Engineer: The target is a DUF1707 domain-containing protein from Actinomycetes, possibly just one domain of it. Its sequence is: MSGEITPTGKGSGPGSPPELRASHADRDRVVDVLRVAAGDGLLDADELDERVEAALSARTLSELAPLTADLPAVRTGDAAAKDVVRIEQIHSSAIVRTGRWVVPRTMELAVTYCAVTLDFTDAVITHDTLRIDVAMVGKTLTLITPPGVEVDTDSLQLVHCRIRHRPAPARPGTPVPPVSLRVELVGQKAHGRIVIRPARRTFVQWLLRGAAPGPADG

The starting design is a 93-residue minibinder: SEMKRVLPRFSRRFDAAVNQGEEEIEFEFELNGERYRFRMEFDPDSEESNGEVFAAFIRSLGRVDPAYRHYGRRVHPDDVAGLAAVYLEIMAQ

The two are predicted to dock like this:
Amino acid sequence: MSGEITPTGKGSGPGSPPELRASHADRDRVVDVLRVAAGDGLLDADELDERVEAALSARTLSELAPLTADLPAVRTGDAAAKDVVRIEQIHSSAIVRTGRWVVPRTMELAVTYCAVTLDFTDAVITHDTLRIDVAMVGKTLTLITPPGVEVDTDSLQLVHCRIRHRPAPARPGTPVPPVSLRVELVGQKAHGRIVIRPARRTFVQWLLRGAAPGPADG
Amino acid sequence: SEMKRVLPRFSRRFDAAVNQGEEEIEFEFELNGERYRFRMEFDPDSEESNGEVFAAFIRSLGRVDPAYRHYGRRVHPDDVAGLAAVYLEIMAQ
């Protein structure tokens, strides 16, 4: 397994949503993404105003999708389709949602022998609940949960599959943030595992955690 | 010293591997005009792997450059204070 890297055959098929009408919630979600991007310096004030006006005037999800397509946190126009994101993949490289991706109200994971990582650390979270309909076989589903994101697995069916839930270590003197997103896993995963873990500190942050005048020690 | 420049690059490469969910770090670097490649499997879901990977990297340095051999004898994956001391001593070079 030597380290020569020749990535070919990356899945490139467009999973375009149908031409669906945008709701007020769809438009508001896009506006929230645009505002966050402007705060990050990705859009100036004039560009923000232009895109927000376009989002509020959009009649279809297809009209909303281009408004965030070039932003690092929003990767697909499919994220806007009826506030549902569906991921389908078979025998492929890992699927990763990281950075400032927009969290939908529902995700459908129809994935066979492909790892999925959903990193909520910098995600754009505009509502208090995400339901993930799991229909997975094999490999690992990983949820990276910052403070304020909780995962509920009570309704998830597992067939030859284990859940590994690694809570963040308790640190006395550090406020526990309120829950800002509850992620509900439903459906079924067969084989492989599910990992729920906190965001990891950078290597240097982890290494020097006792030497820095930063977070309080226990 | 050359390791003062190499350790930050190692740290960035390891953080990238973790963020991408990779189960193996591969890191190329140059030391004393010669090129080396460090490779190691690790668990991207656990911070415990940080100590294992760093200790292994420092031990590997000690095997290719005598100047770093004493650090290799001092690194232990579970001894974060010891690992930090080695890191800081190298960075102070």
């Amino acid at each position: 397994m030597s380290g020569e890297i020749t990535p070919t055959g990356k899945g490139s098929g467009p999973g375009s949503p149908p031409e669906l009408r945008a709701s007020h919630a769809d438009r508001d979600r896009v506006v929230d993404v645009l505002r966050v991007a402007a705060g990050d310096g990705l859009l100036d004030a004039d560009e923000l105003d232009e895109r927000v006006e376009a989002a509020l005037s959009a009649r279809t999800l297809s009209e909303l999708a281009p408004l965030t397509a070039d932003l690092p946190a929003v990767r697909t126009g499919d994220a806007a389709a009826k506030d549902v994101v569906r991921i389908e993949q078979i025998h492929s490289s890992a699927i990763v949602r990281t950075g400032r991706w927009v969290v939908p109200r529902t995700m459908e994971l129809a994935v066979t022998y492909c790892a999925v990582t959903l990193d909520f650390t910098d995600a754009v979270i505009t509502h208090d609940t995400l339901r993930i309909d799991v229909a997975m076989v094999g490999k690992t589903l990983t949820l990276i949960t910052p403070p304020g994101v909780e995962v509920d697995t009570d309704s998830l069916q597992l067939v030859h599959c284990r859940i590994r839930h690694r809570p963040a270590p308790a640190r006395p003197g550090t406020p526990v943030p309120p829950v800002s997103l509850r992620v509900e896993l439903v459906g079924q995963k067969a084989h492989g595992r599910i990992v729920i873990r906190p965001a990891r500190r950078t290597f240097v942050q982890w290494l020097l955690r006792g030497a820095a005048p930063g977070p309080a020690d226990g | 010293s050359e390791m003062k420049r190499v350790l930050p690059r190692f740290s960035r490469r390891f953080d990238a591997a973790v963020n991408q969910g990779e189960e193996e770090i591969e890191f190329e670097f140059e030391l004393n005009g010669e090129r080396y490649r460090f490779r190691m499997e690790f668990d991207p879901d656990s911070e415990e792997s940080n100590g294992e990977v760093f200790a292994a990297f420092i031990r590997s340095l000690g095997r290719v450059d005598p100047a770093y051999r004493h650090y290799g004898r001092r690194v232990h994956p579970d001894d974060v204070a010891g690992l930090a001391a080695v890191y800081l001593e190298i960075m102070a070079q």

What is the site like?

Analyst: It spans a target helix bearing F203, W206, L207 and L208, the preceding loop with R200 and R201, and strands carrying R164, R166 and R193. All structures and binding outcomes here are computational estimates, and none has been measured.

Engineer: The first step changes the binder by D15I, D43E and L83E. What do the old residues do?

Analyst: D15, in helix 1, touches target T202 and hydrogen-bonds to the F203 backbone. Loop residue D43 forms a salt bridge with target R164, and L83, in helix 4, rests on target W206. Predicted affinity is much lower, with no reliable binding arrangement. Isoleucine cannot make aspartate's hydrogen bond, and E83 brings charge to an aromatic surface, so either may contribute.

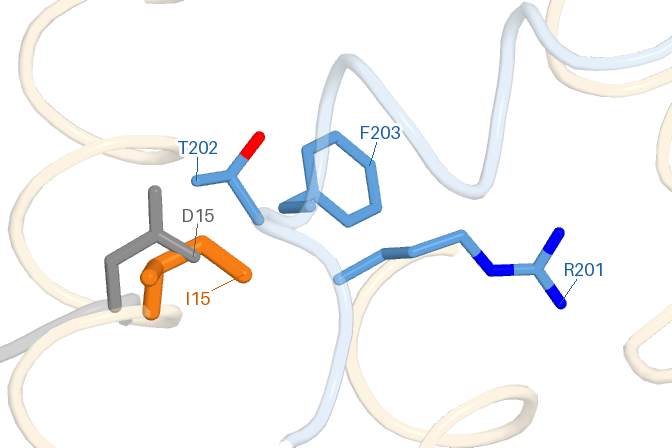
D15I overlaid on the earlier pose near target R201, T202 and F203, with the old side chain gray, the new one orange and target residues blue. Here and below, any dashes link polar atoms that lie close in one sampled model; the text goes by what most predictions agree on, which may be fewer bonds.

Engineer: What about R39F, F54N and L88E?

Analyst: Binder R39, in strand 2, has no consistent partner. F54, in helix 2, meets target F203, and L88, in helix 4, meets target L208. The variant is far inferior by the score and cannot be placed with confidence. Making two hydrophobic contact residues polar is the likely cost.

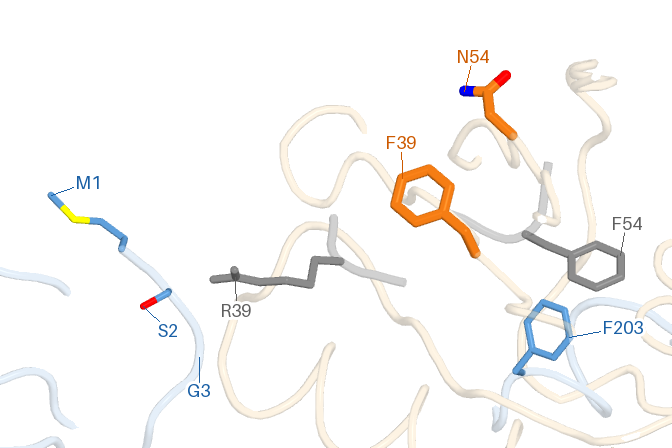
R39F and F54N overlaid on the earlier pose, with target M1, S2, G3 and F203.

Engineer: And V18P with L88A?

Analyst: Binder V18, in helix 1, lies against target R200, while L88 covers target L208. This is expected to be a much weaker binder, and its placement is uncertain. Proline may distort the helix, and alanine may be too short to reach the leucine.

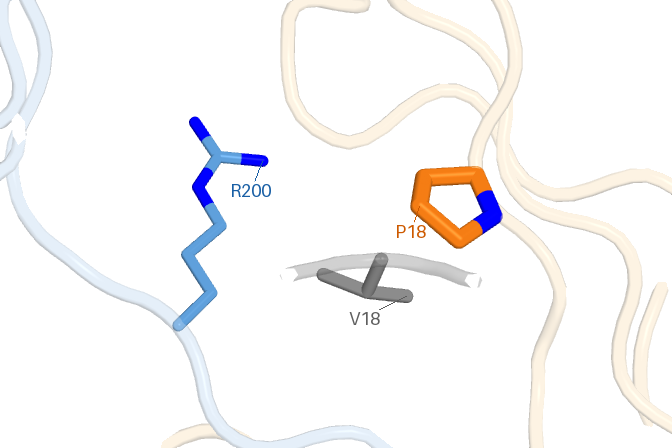
V18P beside target R200.

Engineer: How do E26F and L88D fare?

Analyst: Binder E26, in strand 1, makes no lasting contact, and L88 is again the partner of target L208. Predicted affinity falls sharply, leaving no dependable model of the complex. Charged or very small residues at 88 have so far always accompanied large losses, which suggests a need for hydrophobic bulk, although none is tested alone.

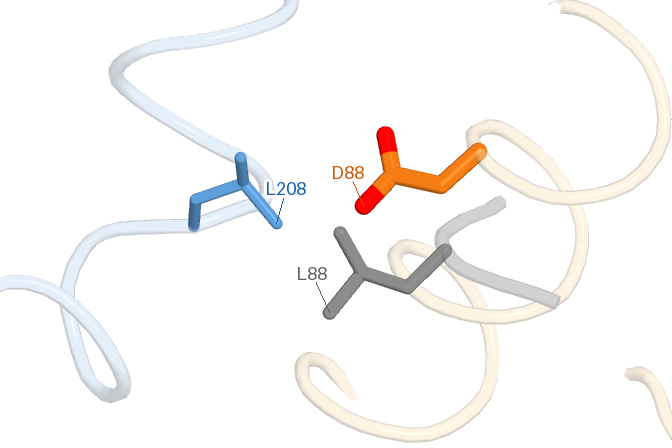
L88D overlaid on the earlier pose at target L208.

Engineer: Suppose the changes are D45E and S49N.

Analyst: Binder loop residue D45 pairs with target R193 and R197, touches V195 and has a backbone hydrogen bond with R166. S49, in helix 2, grazes target R200. Predicted affinity is about the same, so the starting design remains the parent sequence. The pose shifts, and E45 pairs with target R164, R166 and R193. Binder N49 has no steady partner, while V18 gains a backbone hydrogen bond with target R197. The arginine cluster appears to exchange one set of pairings for another.

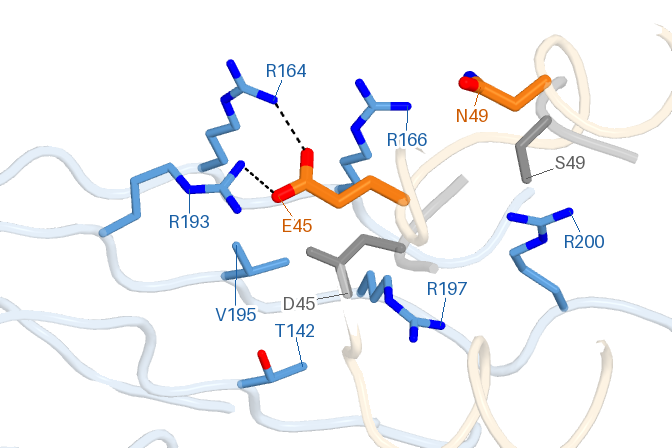
D45E and S49N with target R164, R166, R193, V195, R197 and R200.

Engineer: What happens with D15Q, E26W and A84W?

Analyst: Binder D15 bonds to the target's F203 backbone, E26 has no regular contact, and A84, in helix 4, sits against target L207. By the score this is greatly inferior, with no trustworthy pose. Tryptophan may not fit alanine's space, and glutamine may lose the geometry of aspartate's bond.

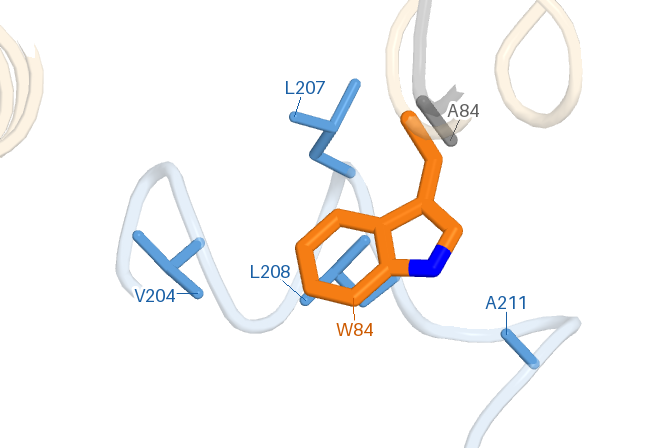
A84W overlaid on the earlier pose among target V204, L207, L208 and A211.

Engineer: How about L83R and L88I?

Analyst: These helix 4 leucines contact target W206 and L208, respectively. Predicted affinity is higher, and this becomes the parent sequence. Binder R83 spans target W206 and L207, I88 retains L208, and A84 now touches L208 too. Binder D45 loses its backbone bond with target R166, and V80 leaves W206. Arginine's long aliphatic stem may cover the helix better, while isoleucine preserves hydrophobic bulk. Their separate shares are unknown.

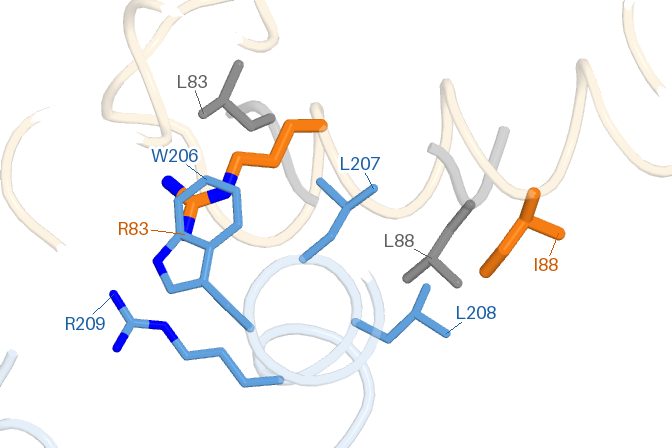
L83R and L88I against target W206, L207, L208 and R209.

Engineer: On that parent sequence, what do S11R and E47D do?

Analyst: Binder S11, in helix 1, brushes target F203 and V204. E47, in helix 2, forms a salt bridge with target R201 and leans on W206. The result is expected to be a far weaker binder, with no convincing docked position. Arginine may crowd the target helix, or aspartate may lack the reach to serve both of glutamate's partners.

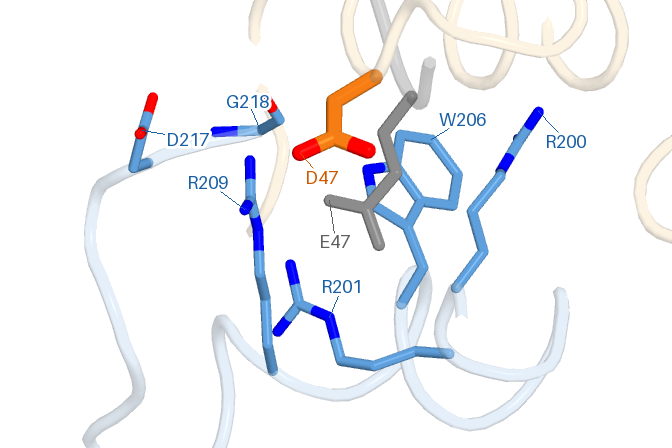
E47D overlaid on the earlier pose near target R200, R201, W206 and R209.

Engineer: Take F27L, D45E and N50P.

Analyst: Binder F27, in strand 1, has no stable target contact, and D45 now pairs with target R164 and R193. N50, in helix 2, hydrogen-bonds to target R200 and touches F203 and W206. Predicted affinity is far lower, and the complex is unresolved. Since D45E was tolerated earlier, I suspect proline, which removes the bonding side chain and can disrupt a helix. F27L might also disturb the binder's fold.

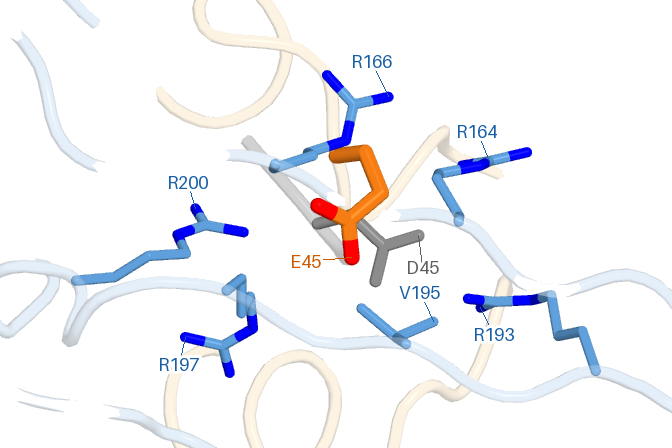
D45E overlaid on the earlier pose among target R164, R166, R193 and V195.

Engineer: What comes of V18A, E47Q and F54W?

Analyst: Binder V18 rests on target R200, E47 pairs with R201, and F54 contacts F203 and L207. The variant is inferior by the score. In a shifted pose, A18 only skims target R200. Q47 bonds to the target's R201 backbone without a salt bridge, and W54 keeps both hydrophobic partners. Binder D15 gains contact with target F203, but E23 loses its salt bridge to R193 and D43 its backbone bond with R200. A looser hold on the arginines may explain the decline.

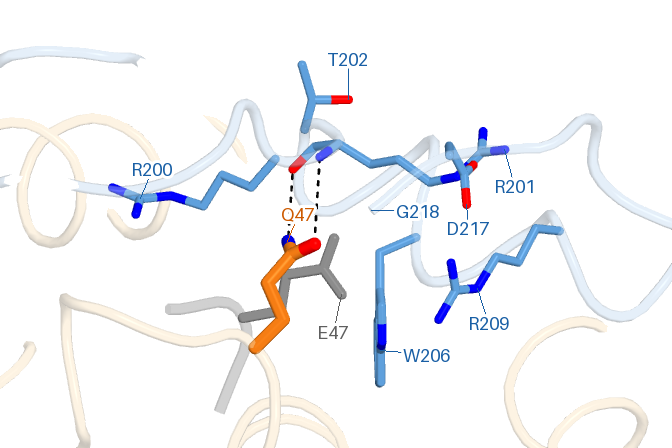
E47Q with target R200, R201, T202 and W206.

Engineer: And D15W with S46N?

Analyst: Binder D15 sits at target T202 and F203, and loop residue S46 has a backbone hydrogen bond with target R200. Predicted affinity drops steeply, with no credible pose. Every replacement of D15 so far accompanies such a loss, though always with other changes. A short, negative hydrogen-bond acceptor plausibly suits the exposed backbone at the start of the target helix.

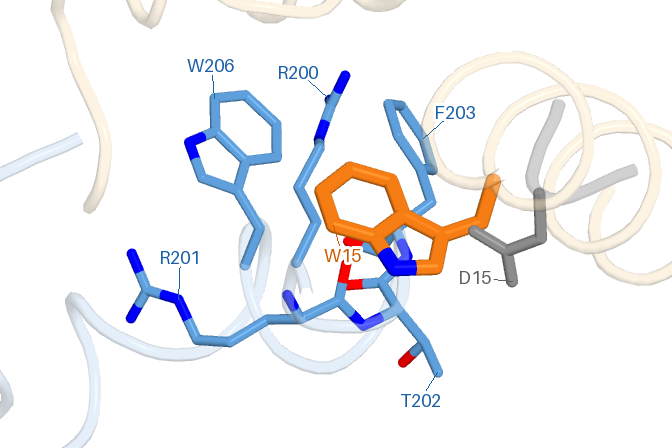
D15W overlaid on the earlier pose beside target R201, T202, F203 and W206.

Engineer: What about F10H and P44A?

Analyst: Binder F10, in helix 1, lies against target F203, and loop residue P44 has a backbone bond with target R200. A much weaker binder is expected, and no pose is well supported. Histidine makes the aromatic contact more polar. Alanine could keep the backbone bond, but may loosen a loop that proline holds in shape.

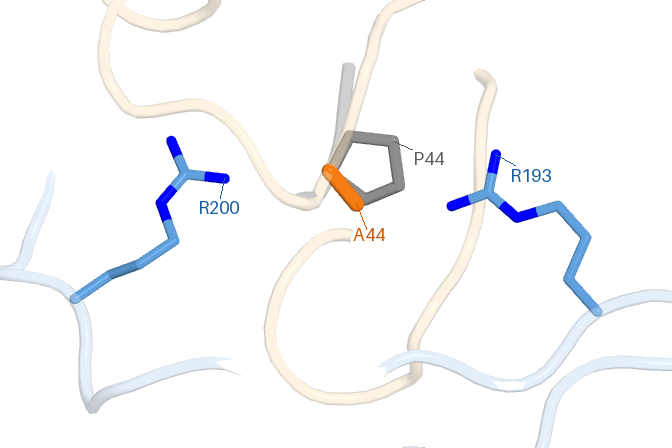
P44A near target R193 and R200.

Engineer: How does F14Y do alongside D45E?

Analyst: Binder F14, in helix 1, also contacts target F203, while D45 pairs with target R164 and R193. Predicted affinity is lower. The pose moves, with binder Y14 still on target F203 and D15 now against it too. E45 keeps target R193 and gains a backbone bond with R166, but loses R164, and binder D43 loses its backbone bond with target R200. Because D45E was part of a neutral step before, the tyrosine hydroxyl or the different parent sequence may matter.

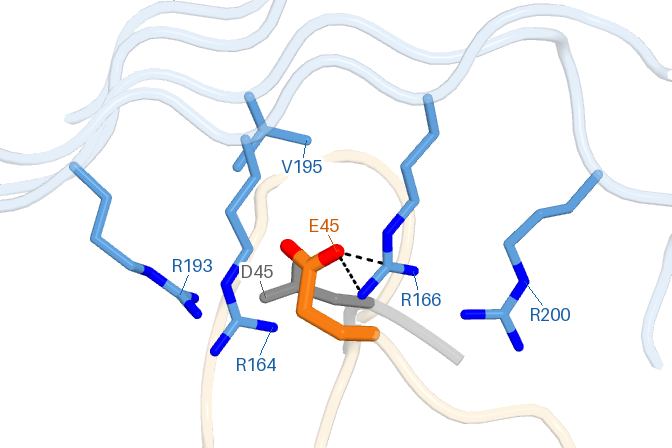
D45E with target R164, R166, R193, V195 and R200, the old binder overlaid on the new pose.

Engineer: Consider N19Q, G21A and E23I.

Analyst: Binder N19, late in helix 1, has a backbone hydrogen bond with target T117. In the following loop, G21 lightly contacts target T140 and R193, and E23 pairs with R193. This is far superior by the score and becomes the parent sequence. Q19 keeps the bond and reaches target V96, A21 settles against target T140, and I23 only grazes R193. Binder E47 adds a hydrogen bond to the target's R201 backbone. Closer packing along the target strands may outweigh the lost salt bridge, but no one change can take the credit.

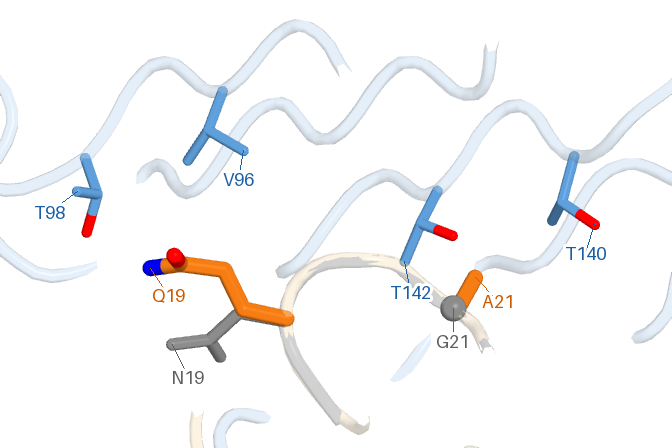
N19Q and G21A with target V96, T98, T140 and T142, the old binder overlaid on the new pose.

Engineer: And R37N with E41Y?

Analyst: Both lie in the binder's strand 2, without consistent target partners. The variant is expected to be a weaker binder. Neither new residue gains a steady contact, so the contacts do not explain the loss.

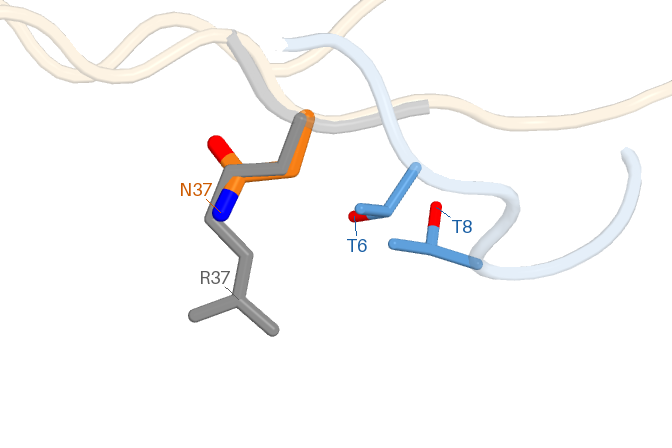
R37N with target T6 and T8.

Engineer: Which design comes out best overall?

Analyst: The one carrying N19Q, G21A, E23I, L83R and L88I. Its predicted affinity is far higher than the starting design's, and its modelled interface is confident: SEMKRVLPRFSRRFDAAVQQAEIEIEFEFELNGERYRFRMEFDPDSEESNGEVFAAFIRSLGRVDPAYRHYGRRVHPDDVAGRAAVYIEIMAQ

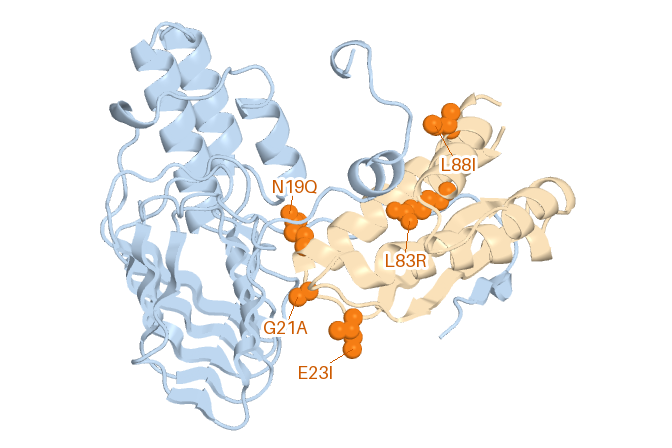
The final complex, with the target pale blue, the binder pale orange and side chains that differ from the start as orange spheres.

Engineer: So what does this target want from a binder?

Analyst: The predictions favor hydrophobic cover for its helix: binder F10, F14 and F54 around target F203, and a small A84, aromatic Y87 and bulky aliphatic residue at 88 around target L208. A long side chain at binder 83 can span target W206 and L207.

They also favor keeping binder D15 at the target's F203 backbone, V18 and N50 at R200, E47 at R201, and acidic residues at 43 and 45 facing the strand arginines. Binder Q19 and A21 extend the packing to target V96 and T140.

They disfavor acids at binder 83 and 88, polar replacements for the contacting phenylalanines, added bulk at 11 or 84, and prolines at 18 or 50. These preferences are inferred from combined changes, so each individual one remains tentative.